# Reshaping a nanobody against a DUF4406 protein

The target is a DUF4406 domain-containing protein.

Target sequence: MKKLFISQPMRGLSDKEILKTREEIRVRAEKAIGEPVELIDSFIEDYPGEINKSIPVWYLGKSIQLLSQADIAYFGGDWRNARGCRIEYEIADKYEIKIIEE

Starting nanobody sequence: EVQLVESGGGVVQPGRSLRLSCAASGFTISDFSLHWVRQAPGKGLEWIGNIRSDGSTNYNPSLKSLVTISRDDSTNTLYLQMNSLRAEDTAIYYCARAPSFPNSDYEFDYWGKGTLVTVSS

Predicted complex (target, then binder):
């Protein structure tokens, strides 16, 4: 089953809203690809550790590790106005991970 | 409006315990991941741990045996219990809100003002 990475802005959204949006994206992605997909689980398990200068950069690094597992990267929501989503897009594009964009 | 207000800081003797509170308003804390982060004088931020919307907790491995994070959904309040306090635990302690999912623009979208804990022998 193909693995789907979702890149979307999450600022201000509750976990329930994010989960609802992720399921909607899964359905749209399956329709677009014509086969089932498995969402890459991005529930946070890891820790920034001690003495970090930029916690957001640390989490971006974690997100890039998840992107490395993807067969397909889906860019949703207002991703074009989210700096981190744009960085993930550049990585997916330059490293030839298949992109679906909204 | 979304607000996070920490309280419970102060001067405490080494070896003692202290519980910090973070009162949340403008949102339901069980809908987010809530984090404790601290900053010792002259140092960067150190992540302590979180409690996710499902109630599960994760901790900085170096602090895991010394801290416990909990929340009371009926009062919309996050807690940090700290035990066996040491001089190196002197820091400003912040609570912060985030989604439970990492993404490219992951950040703590709201922070409290912090509460100072001084461990003084």
């Amino acid at each position: 089953m193909k693995k789907l990475f979702i890149s979307q802005p999450m600022r201000g959204l509750s976990d329930k809203e994010i989960l609802k949006t992720r399921e909607e994206i899964r359905v749209r992605a399956e329709k677009a690809i014509g086969e089932p997909v498995e969402l890459i689980d991005s529930f946070i398990e890891d820790y920034p550790g001690e003495i970090n200068k930029s916690i957001p950069v640390w989490y971006l690094g974690k997100s890039i590790q998840l992107l490395s597992q993807a067969d397909i990267a889906y860019f949703g929501g207002d991703w074009r106005n989210a700096r981190g989503c744009r960085i993930e897009y550049e990585i997916a594009d330059k490293y030839e991970i298949k992109i679906i964009e909204e | 409006e979304v607000q996070l207000v920490e309280s419970g800081g102060g001067v405490v003797q080494p070896g003692r315990s202290l519980r910090l509170s973070c009162a949340a308003s403008g949102f339901t804390i069980s809908d987010f991941s809530l984090h404790w982060v601290r900053q010792a004088p002259g140092k960067g931020l150190e992540w302590i741990g979180n409690i996710r919307s499902d109630g599960s907790t994760n901790y900085n491995p170096s602090l895991k045996s010394l801290v416990t994070i909990s929340r009371d959904d009926s009062t919309n309040t996050l807690y940090l219990q700290m035990n066996s306090l040491r001089a190196e635990d002197t820091a400003i302690y912040y609570c912060a809100r985030a989604p439970s999912f990492p993404n490219s623009d992951y950040e703590f979208d709201y922070w409290g003002k912090g509460t100072l804990v001084t461990v003084s022998s």

The site spans the target's Gln8 to Ser14 loop and the helix after it, a long loop beginning near Ser42, the helix bearing Tyr59, and the stretch from Ala82 to Glu88. The nanobody meets it mainly through CDR3, its third binding loop. Numbering is sequential along each chain and follows no antibody scheme.

All structures here are computed, and every verdict on binding is a prediction from a modeled interface, with nothing measured. Each trial changes the binder and is compared with the working design, meaning the best one so far.

## Trial 1: Asn58→Thr

Is there reason to worry that Asn58→Thr might wreck binding?

Result: No, predicted binding is about the same. At this CDR2 position, asparagine only grazes target Glu45, and threonine only grazes target Glu45 and Asp46. Such marginal contact probably leaves little to gain or lose. The starting sequence remains the working design.

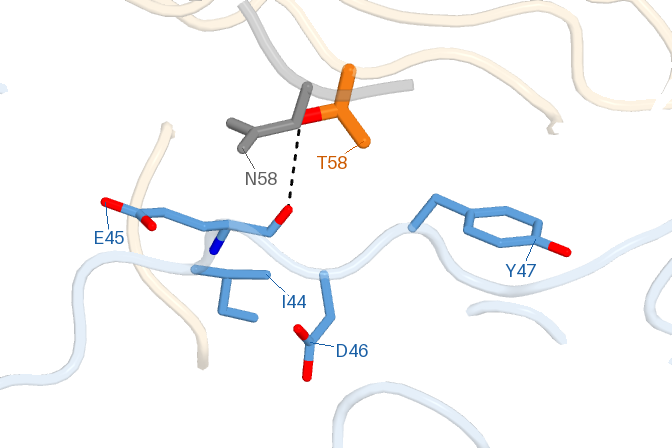
Asn58→Thr is shown with the old side chain in gray, the new one in orange, and target Ile44, Glu45, Asp46 and Tyr47 in blue. Here and below, any dashes link polar atoms that lie close in one sampled model; some don't hold up in repeat predictions, and the text doesn't count them.

## Trial 2: Asp105→Asn

Does the Asp105→Asn variant retain less predicted affinity than the working design?

Result: No, it is predicted to retain about the same. In CDR3, aspartate hydrogen-bonds to the backbone of target Arg83 and Gly84. Asparagine keeps the bond to Gly84 and rests against target Pro9 and Ala82. A neutral group of similar shape seems adequate in this version of the loop, but the change is not kept.

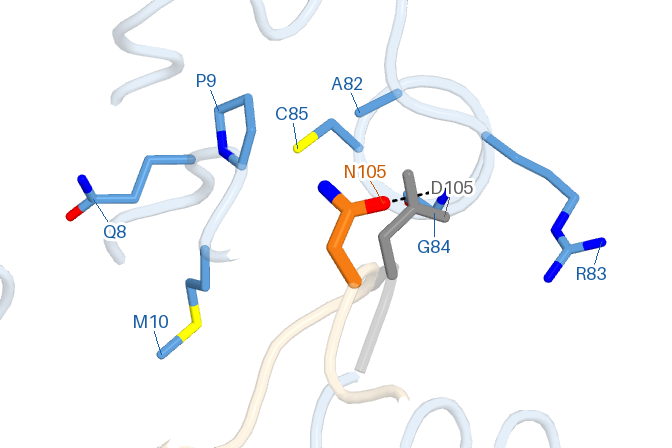
Asp105→Asn is shown with target Pro9, Ala82, Arg83 and Gly84.

## Trial 3: Ser104→Gly

Would Ser104→Gly likely compromise the binder's hold on the target?

Result: Unlikely; the hold is predicted to tighten. The CDR3 serine's side-chain hydrogen bonds to target Cys85 and Glu88 disappear, while the backbone bond to Glu88 stays. Next door, binder Asn103 trades its bond to target Gln8 for bonds to target Ile6 and Ser42. Glycine's small size and flexibility may let the loop settle more comfortably. Gly104 joins the working design.

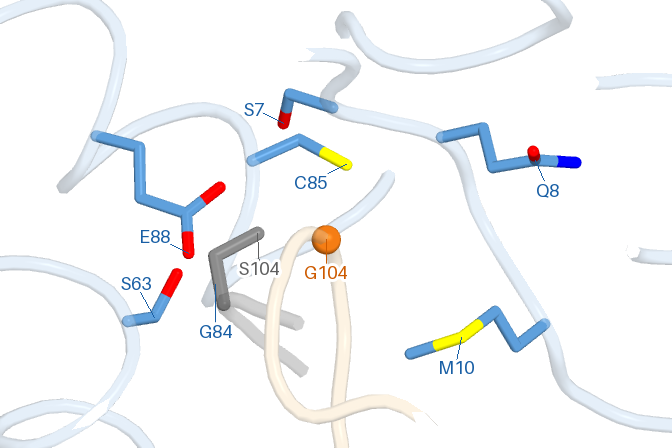
Ser104→Gly is shown with target Gly84, Cys85 and Glu88.

## Trial 4: Ser100→His

Should Ser100→His raise concern about binding?

Result: Yes, binding is predicted to worsen greatly. Serine anchors this part of CDR3 with side-chain and backbone hydrogen bonds to target Asp15 and a backbone bond to target Ile44. Of these, histidine keeps only the backbone bond to Asp15. Its ring is probably too bulky to replace the small hydroxyl without shifting the loop. Ser100 stays.

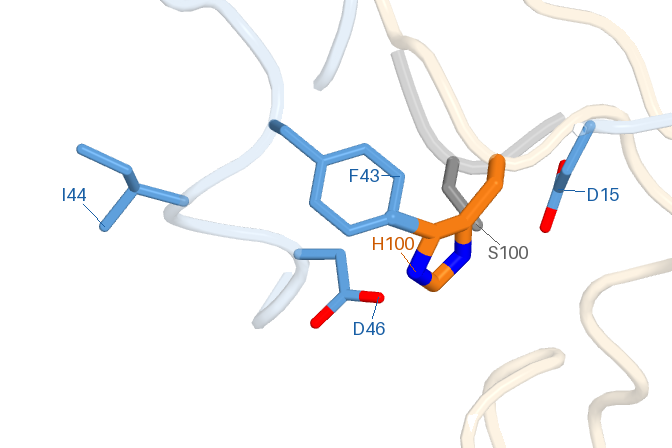
Ser100→His is shown with target Asp15, Phe43 and Ile44.

## Trial 5: Asp105→His

Does Asp105→His leave less predicted affinity than the working design has?

Result: Yes, predicted affinity falls. Histidine still touches target Ala82 but loses aspartate's hydrogen bonds to the backbone of target Gln8 and Gly84. The ring may fit poorly where a short polar residue links two target loops. The change is dropped.

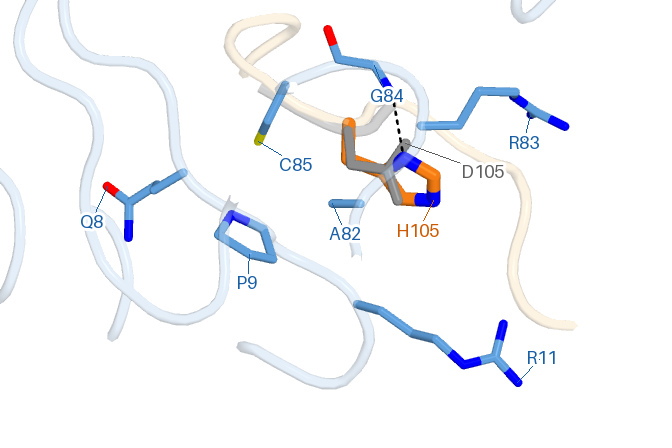
Asp105→His is shown with target Gln8, Ala82 and Gly84.

## Trial 6: Glu107→Arg

Is Glu107→Arg likely to loosen the binder's hold?

Result: Yes, the modeled hold weakens. The CDR3 glutamate forms a salt bridge with target Arg83. Arginine gives that up and lies against target Arg11, bringing two positive charges together. Lost attraction and added repulsion are the likely costs, and Glu107 remains.

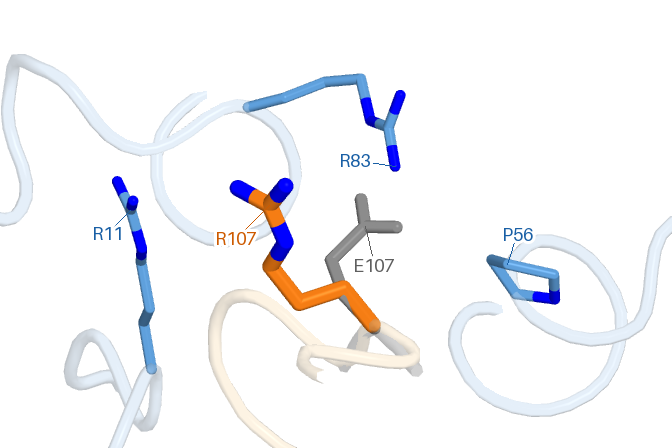
Glu107→Arg is shown with target Arg11, Pro56 and Arg83.

## Trial 7: Asp109→Gly

Is a worry that Asp109→Gly could spoil binding justified?

Result: Yes, binding is predicted to be far worse. Near the end of CDR3, aspartate lies against target Arg11 and hydrogen-bonds to the backbone of target Gly12. Glycine makes no lasting contact, and binder Asp105 also loses its bond to target Gly84. Asp109 may help hold the whole loop in position, and it is retained.

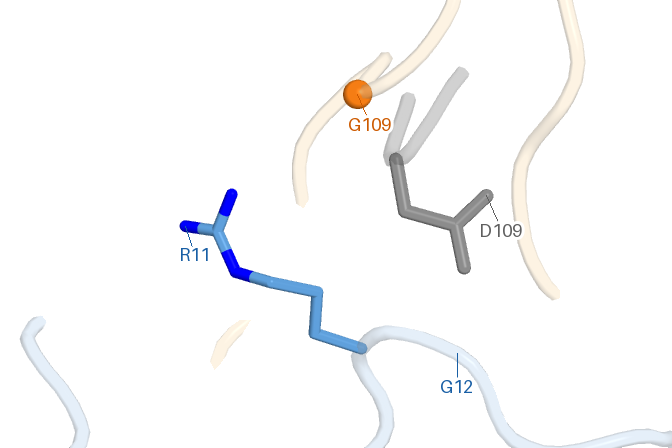
Asp109→Gly is shown with target Arg11 and Gly12.

## Trial 8: Phe101→Ser

Does the Phe101→Ser variant fall below the working design in predicted affinity?

Result: Yes, it is predicted to retain less. The CDR3 phenylalanine nestles among target Ile18, Leu19, Ser42 and Phe43. Serine adds a hydrogen bond to Ser42 and still meets Phe43, but it loses the two helix residues. The polar bond apparently cannot repay the lost hydrophobic packing, so Phe101 stays.

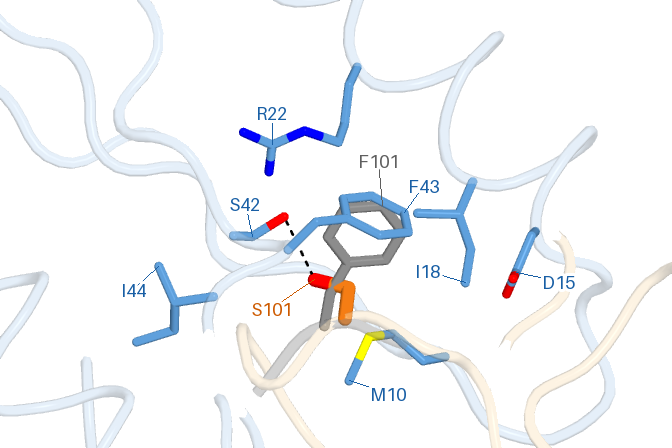
Phe101→Ser is shown with target Ile18, Ser42 and Phe43.

## Trial 9: Asn103→Val

Would Asn103→Val be expected to weaken the grip on the target?

Result: Yes, a weaker grip is predicted. In the middle of CDR3, asparagine hydrogen-bonds to target Ser42 and the backbone of target Ile6. Valine touches target Phe5 and Ser42 but makes neither bond. A branched, nonpolar side chain seems ill suited to these polar partners, and the change is set aside.

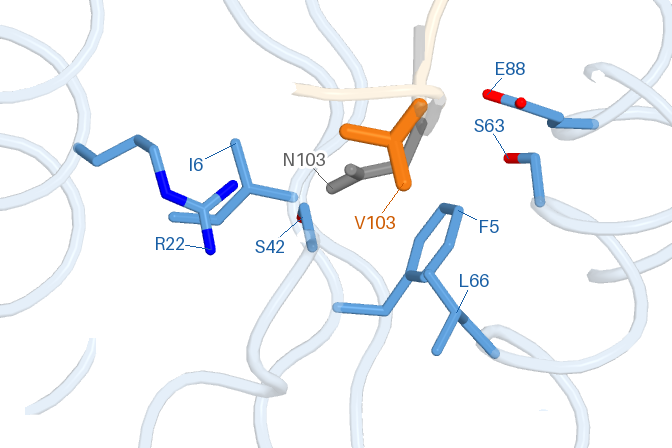
Asn103→Val is shown with target Phe5, Ile6 and Ser42.

## Trial 10: Pro102→Leu

Is there reason to worry that Pro102→Leu might wreck binding?

Result: No, it is predicted to enhance binding. The CDR3 proline contacts target Ser42, Ile44, Tyr59 and Ser63. Leucine keeps the last three, extends to target Lys62 and Leu66, and forms a backbone hydrogen bond with Ser42. Both its longer hydrophobic side chain and its backbone NH, which proline lacks, plausibly help. Leu102 joins Gly104 in the working design.

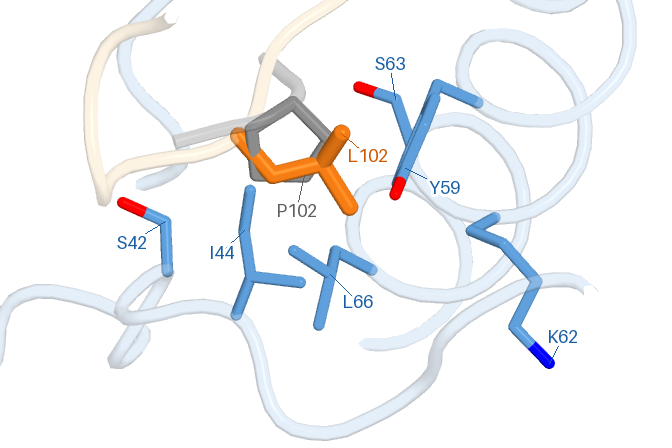
Pro102→Leu is shown with target Ser42, Ile44, Tyr59, Lys62, Ser63 and Leu66.

## Trial 11: Arg52→Met + Pro99→Phe

Does Arg52→Met + Pro99→Phe retain less predicted affinity than the working design?

Result: Yes, computed affinity is lower. In CDR2, methionine keeps arginine's contact with target Phe43 and adds target Ile44. In CDR3, phenylalanine keeps proline's contact with target Met10 and adds target Ile18. Binder Asp54 loses contact with Phe43, but the contacts do not clearly explain the decline, and neither change can be blamed alone. Both are dropped.

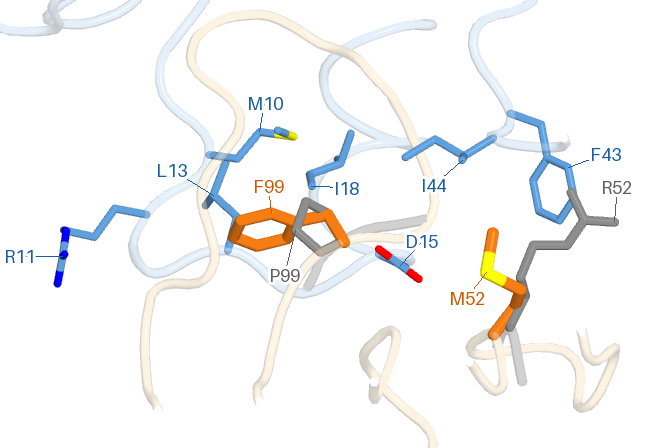
Arg52→Met + Pro99→Phe is shown with target Met10, Ile18, Phe43 and Ile44.

## Trial 12: Asp105→Asn

With Leu102 and Gly104 in the binder, would Asp105→Asn likely compromise the hold?

Result: Yes, the hold is predicted to weaken. Aspartate now sits against target Pro9 and bonds to the backbone of target Met10, whereas asparagine turns to target Ala82 and Gly84. The same change is neutral in trial 2, which suggests that the altered loop depends more on aspartate. Asp105 stays.

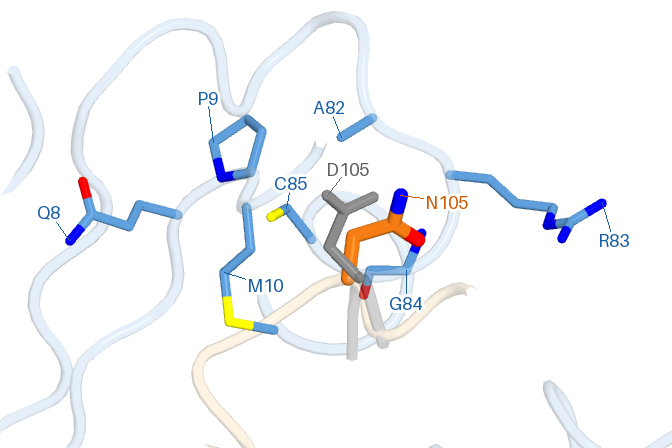
Asp105→Asn is shown with target Pro9, Met10, Ala82 and Gly84.

## Trial 13: Ser100→Gly

Should Ser100→Gly raise concern about binding?

Result: Yes, binding is predicted to worsen. Glycine keeps the backbone bond to target Asp15 and gains one to target Ile44, but loses serine's side-chain bond to Asp15 and its contact with target Phe43. Histidine loses that side-chain bond too, which points to the hydroxyl as the useful feature. Ser100 is retained.

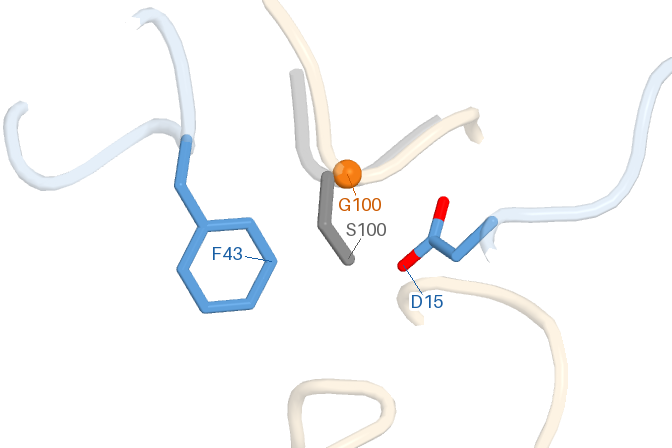
Ser100→Gly is shown with target Asp15 and Phe43.

## Trial 14: Phe101→Leu + Glu107→Pro

Does Phe101→Leu + Glu107→Pro leave less predicted affinity than the working design has?

Result: Yes, the variant is predicted to retain less. Leucine reaches target Ile18 and Phe43 but lacks the ring's contacts with target Asp15 and Leu19. Proline touches target Tyr59 and gives up glutamate's salt bridge, here made with target Arg11. Either loss could matter, and the pair does not separate them. Neither change is kept.

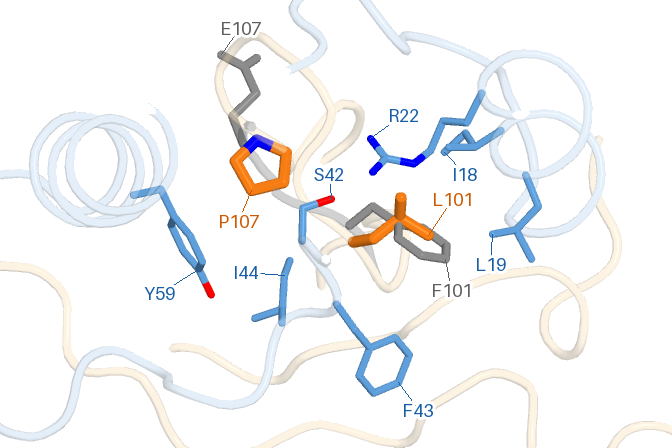
Phe101→Leu + Glu107→Pro is shown with target Ile18, Leu19, Phe43 and Tyr59.

## Trial 15: Gly104→Met

Is Gly104→Met likely to loosen the binder's hold?

Result: Yes, the modeled hold is much weaker. Glycine's backbone hydrogen-bonds to target Ser63 and Glu88. Methionine loses both bonds and presses against target Leu60 and Ser63. With glycine ahead of serine and methionine far behind glycine, this spot seems to favor a close backbone approach over side-chain bulk. Gly104 remains.

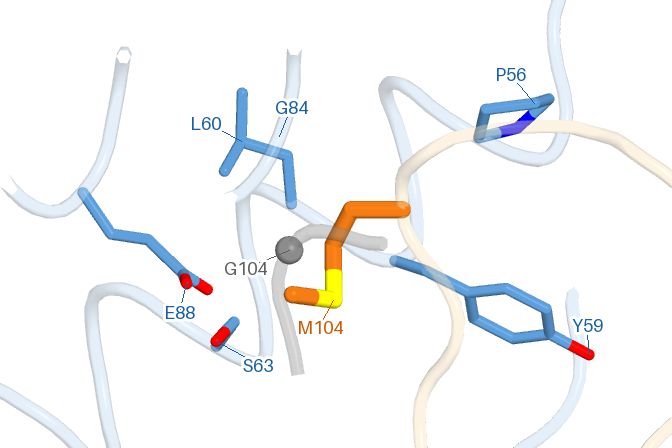
Gly104→Met is shown with target Leu60, Ser63 and Glu88.

## Trial 16: Leu102→Val + Tyr106→Ala

Is a worry that Leu102→Val + Tyr106→Ala could spoil binding justified?

Result: Yes, predicted binding declines. Valine preserves the backbone bond to target Ser42 but falls short of target Ser63 and Leu66. Further along CDR3, alanine keeps tyrosine's contact with target Tyr59 and loses target Met10. The smaller residues probably leave space unfilled, though their separate costs are unknown. The pair is discarded.

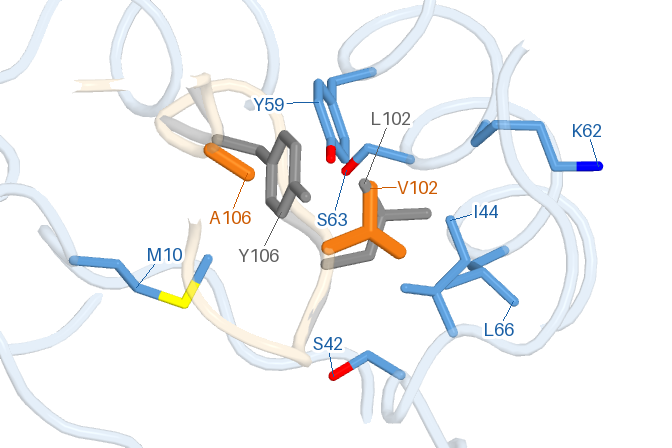
Leu102→Val + Tyr106→Ala is shown with target Met10, Tyr59, Ser63 and Leu66.

## Trial 17: Asp105→Tyr

Does the Asp105→Tyr variant fall below the working design in predicted affinity?

Result: Yes, its predicted affinity is lower. Tyrosine leans on target Arg83 in place of aspartate's contacts with target Pro9 and Met10, and binder Gly104 loses its bond to target Ser63. As with histidine, a ring here seems to disturb the loop's hydrogen bonding. The working design is unchanged.

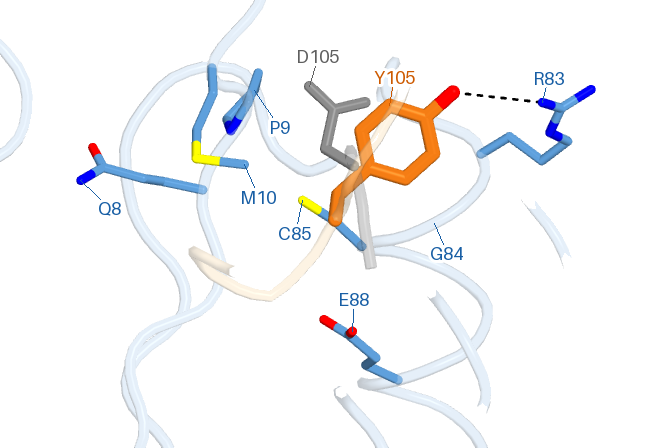
Asp105→Tyr is shown with target Pro9, Met10 and Arg83.

## Trial 18: Asp105→Ser

Would Asp105→Ser be expected to weaken the grip on the target?

Result: Yes, the grip is predicted to weaken. Serine loses the hydrogen bond to target Met10 and only brushes the two surrounding target loops. Being small and polar is apparently not enough, and aspartate's reach and charge may both count. Asp105 stays.

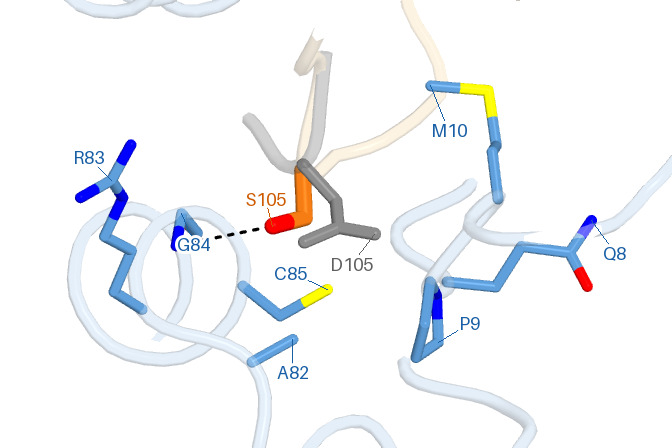
Asp105→Ser is shown with target Gln8, Pro9, Met10, Ala82 and Gly84.

## Trial 19: Asn103→Gly + Tyr106→Phe

Is there reason to worry that Asn103→Gly + Tyr106→Phe might wreck binding?

Result: No, binding is predicted to improve. Asparagine touches target Ser7 and Met10 and bonds to the backbone of target Gln8; glycine uses its own backbone to bond with target Gln8 and Ser63. Phenylalanine keeps tyrosine's contact with target Tyr59 and trades target Met10 for Ile44. A more flexible turn and a more hydrophobic ring could each help, but neither is tested alone. Both changes are kept.

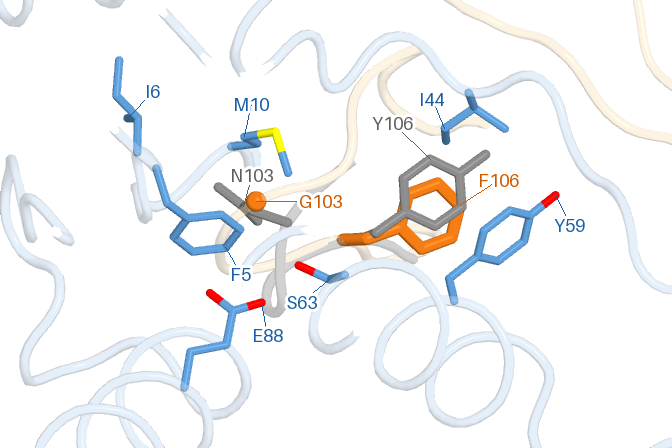
Asn103→Gly + Tyr106→Phe is shown with target Met10, Ile44, Tyr59 and Ser63.

## The final design

The best design comes from trial 19 and carries Pro102→Leu + Asn103→Gly + Ser104→Gly + Tyr106→Phe, all in CDR3. It is predicted to bind far better than the starting nanobody, and its interface is modeled with confidence.

Final sequence: EVQLVESGGGVVQPGRSLRLSCAASGFTISDFSLHWVRQAPGKGLEWIGNIRSDGSTNYNPSLKSLVTISRDDSTNTLYLQMNSLRAEDTAIYYCARAPSFLGGDFEFDYWGKGTLVTVSS

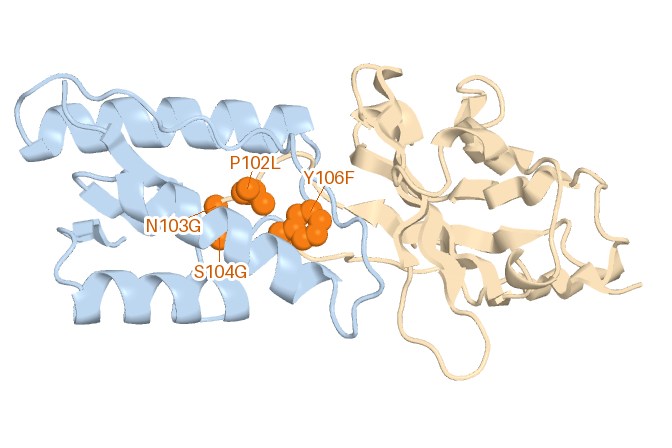
The whole final complex is shown with the target in pale blue, the binder in pale orange, and the side chains that differ from the start as orange spheres.

## What this target wants from a binder

The predictions favor a CDR3 with hydrophobic anchors on both sides of a compact turn. An aromatic ring at binder position 101 covers target Ile18, Leu19 and Phe43. Leucine at 102 reaches from target Ile44 to Leu66. Glycine at 104 lets the backbone bond to target Glu88 without added bulk. Glycine at 103 and phenylalanine at 106 are favored as a pair.

Around this core, the predictions favor specific polar groups: a small hydroxyl at binder position 100 for target Asp15, aspartates at 105 and 109 for the backbone of the target's loops, and a negative charge at 107 for target Arg11 or Arg83. Binder Asp31, Phe32, Leu45, Trp47 and Ser53 also contact the target in both the starting and final models, though no trial tests them.

The largest predicted losses come from a bulky residue at binder position 100 or 104 and from removing the side chain at 109. The predictions also argue against a positive charge at 107, valine at 103, smaller hydrophobic anchors, and replacing Asp105. A change that looks harmless in one version of the loop deserves another check once its neighbors have changed.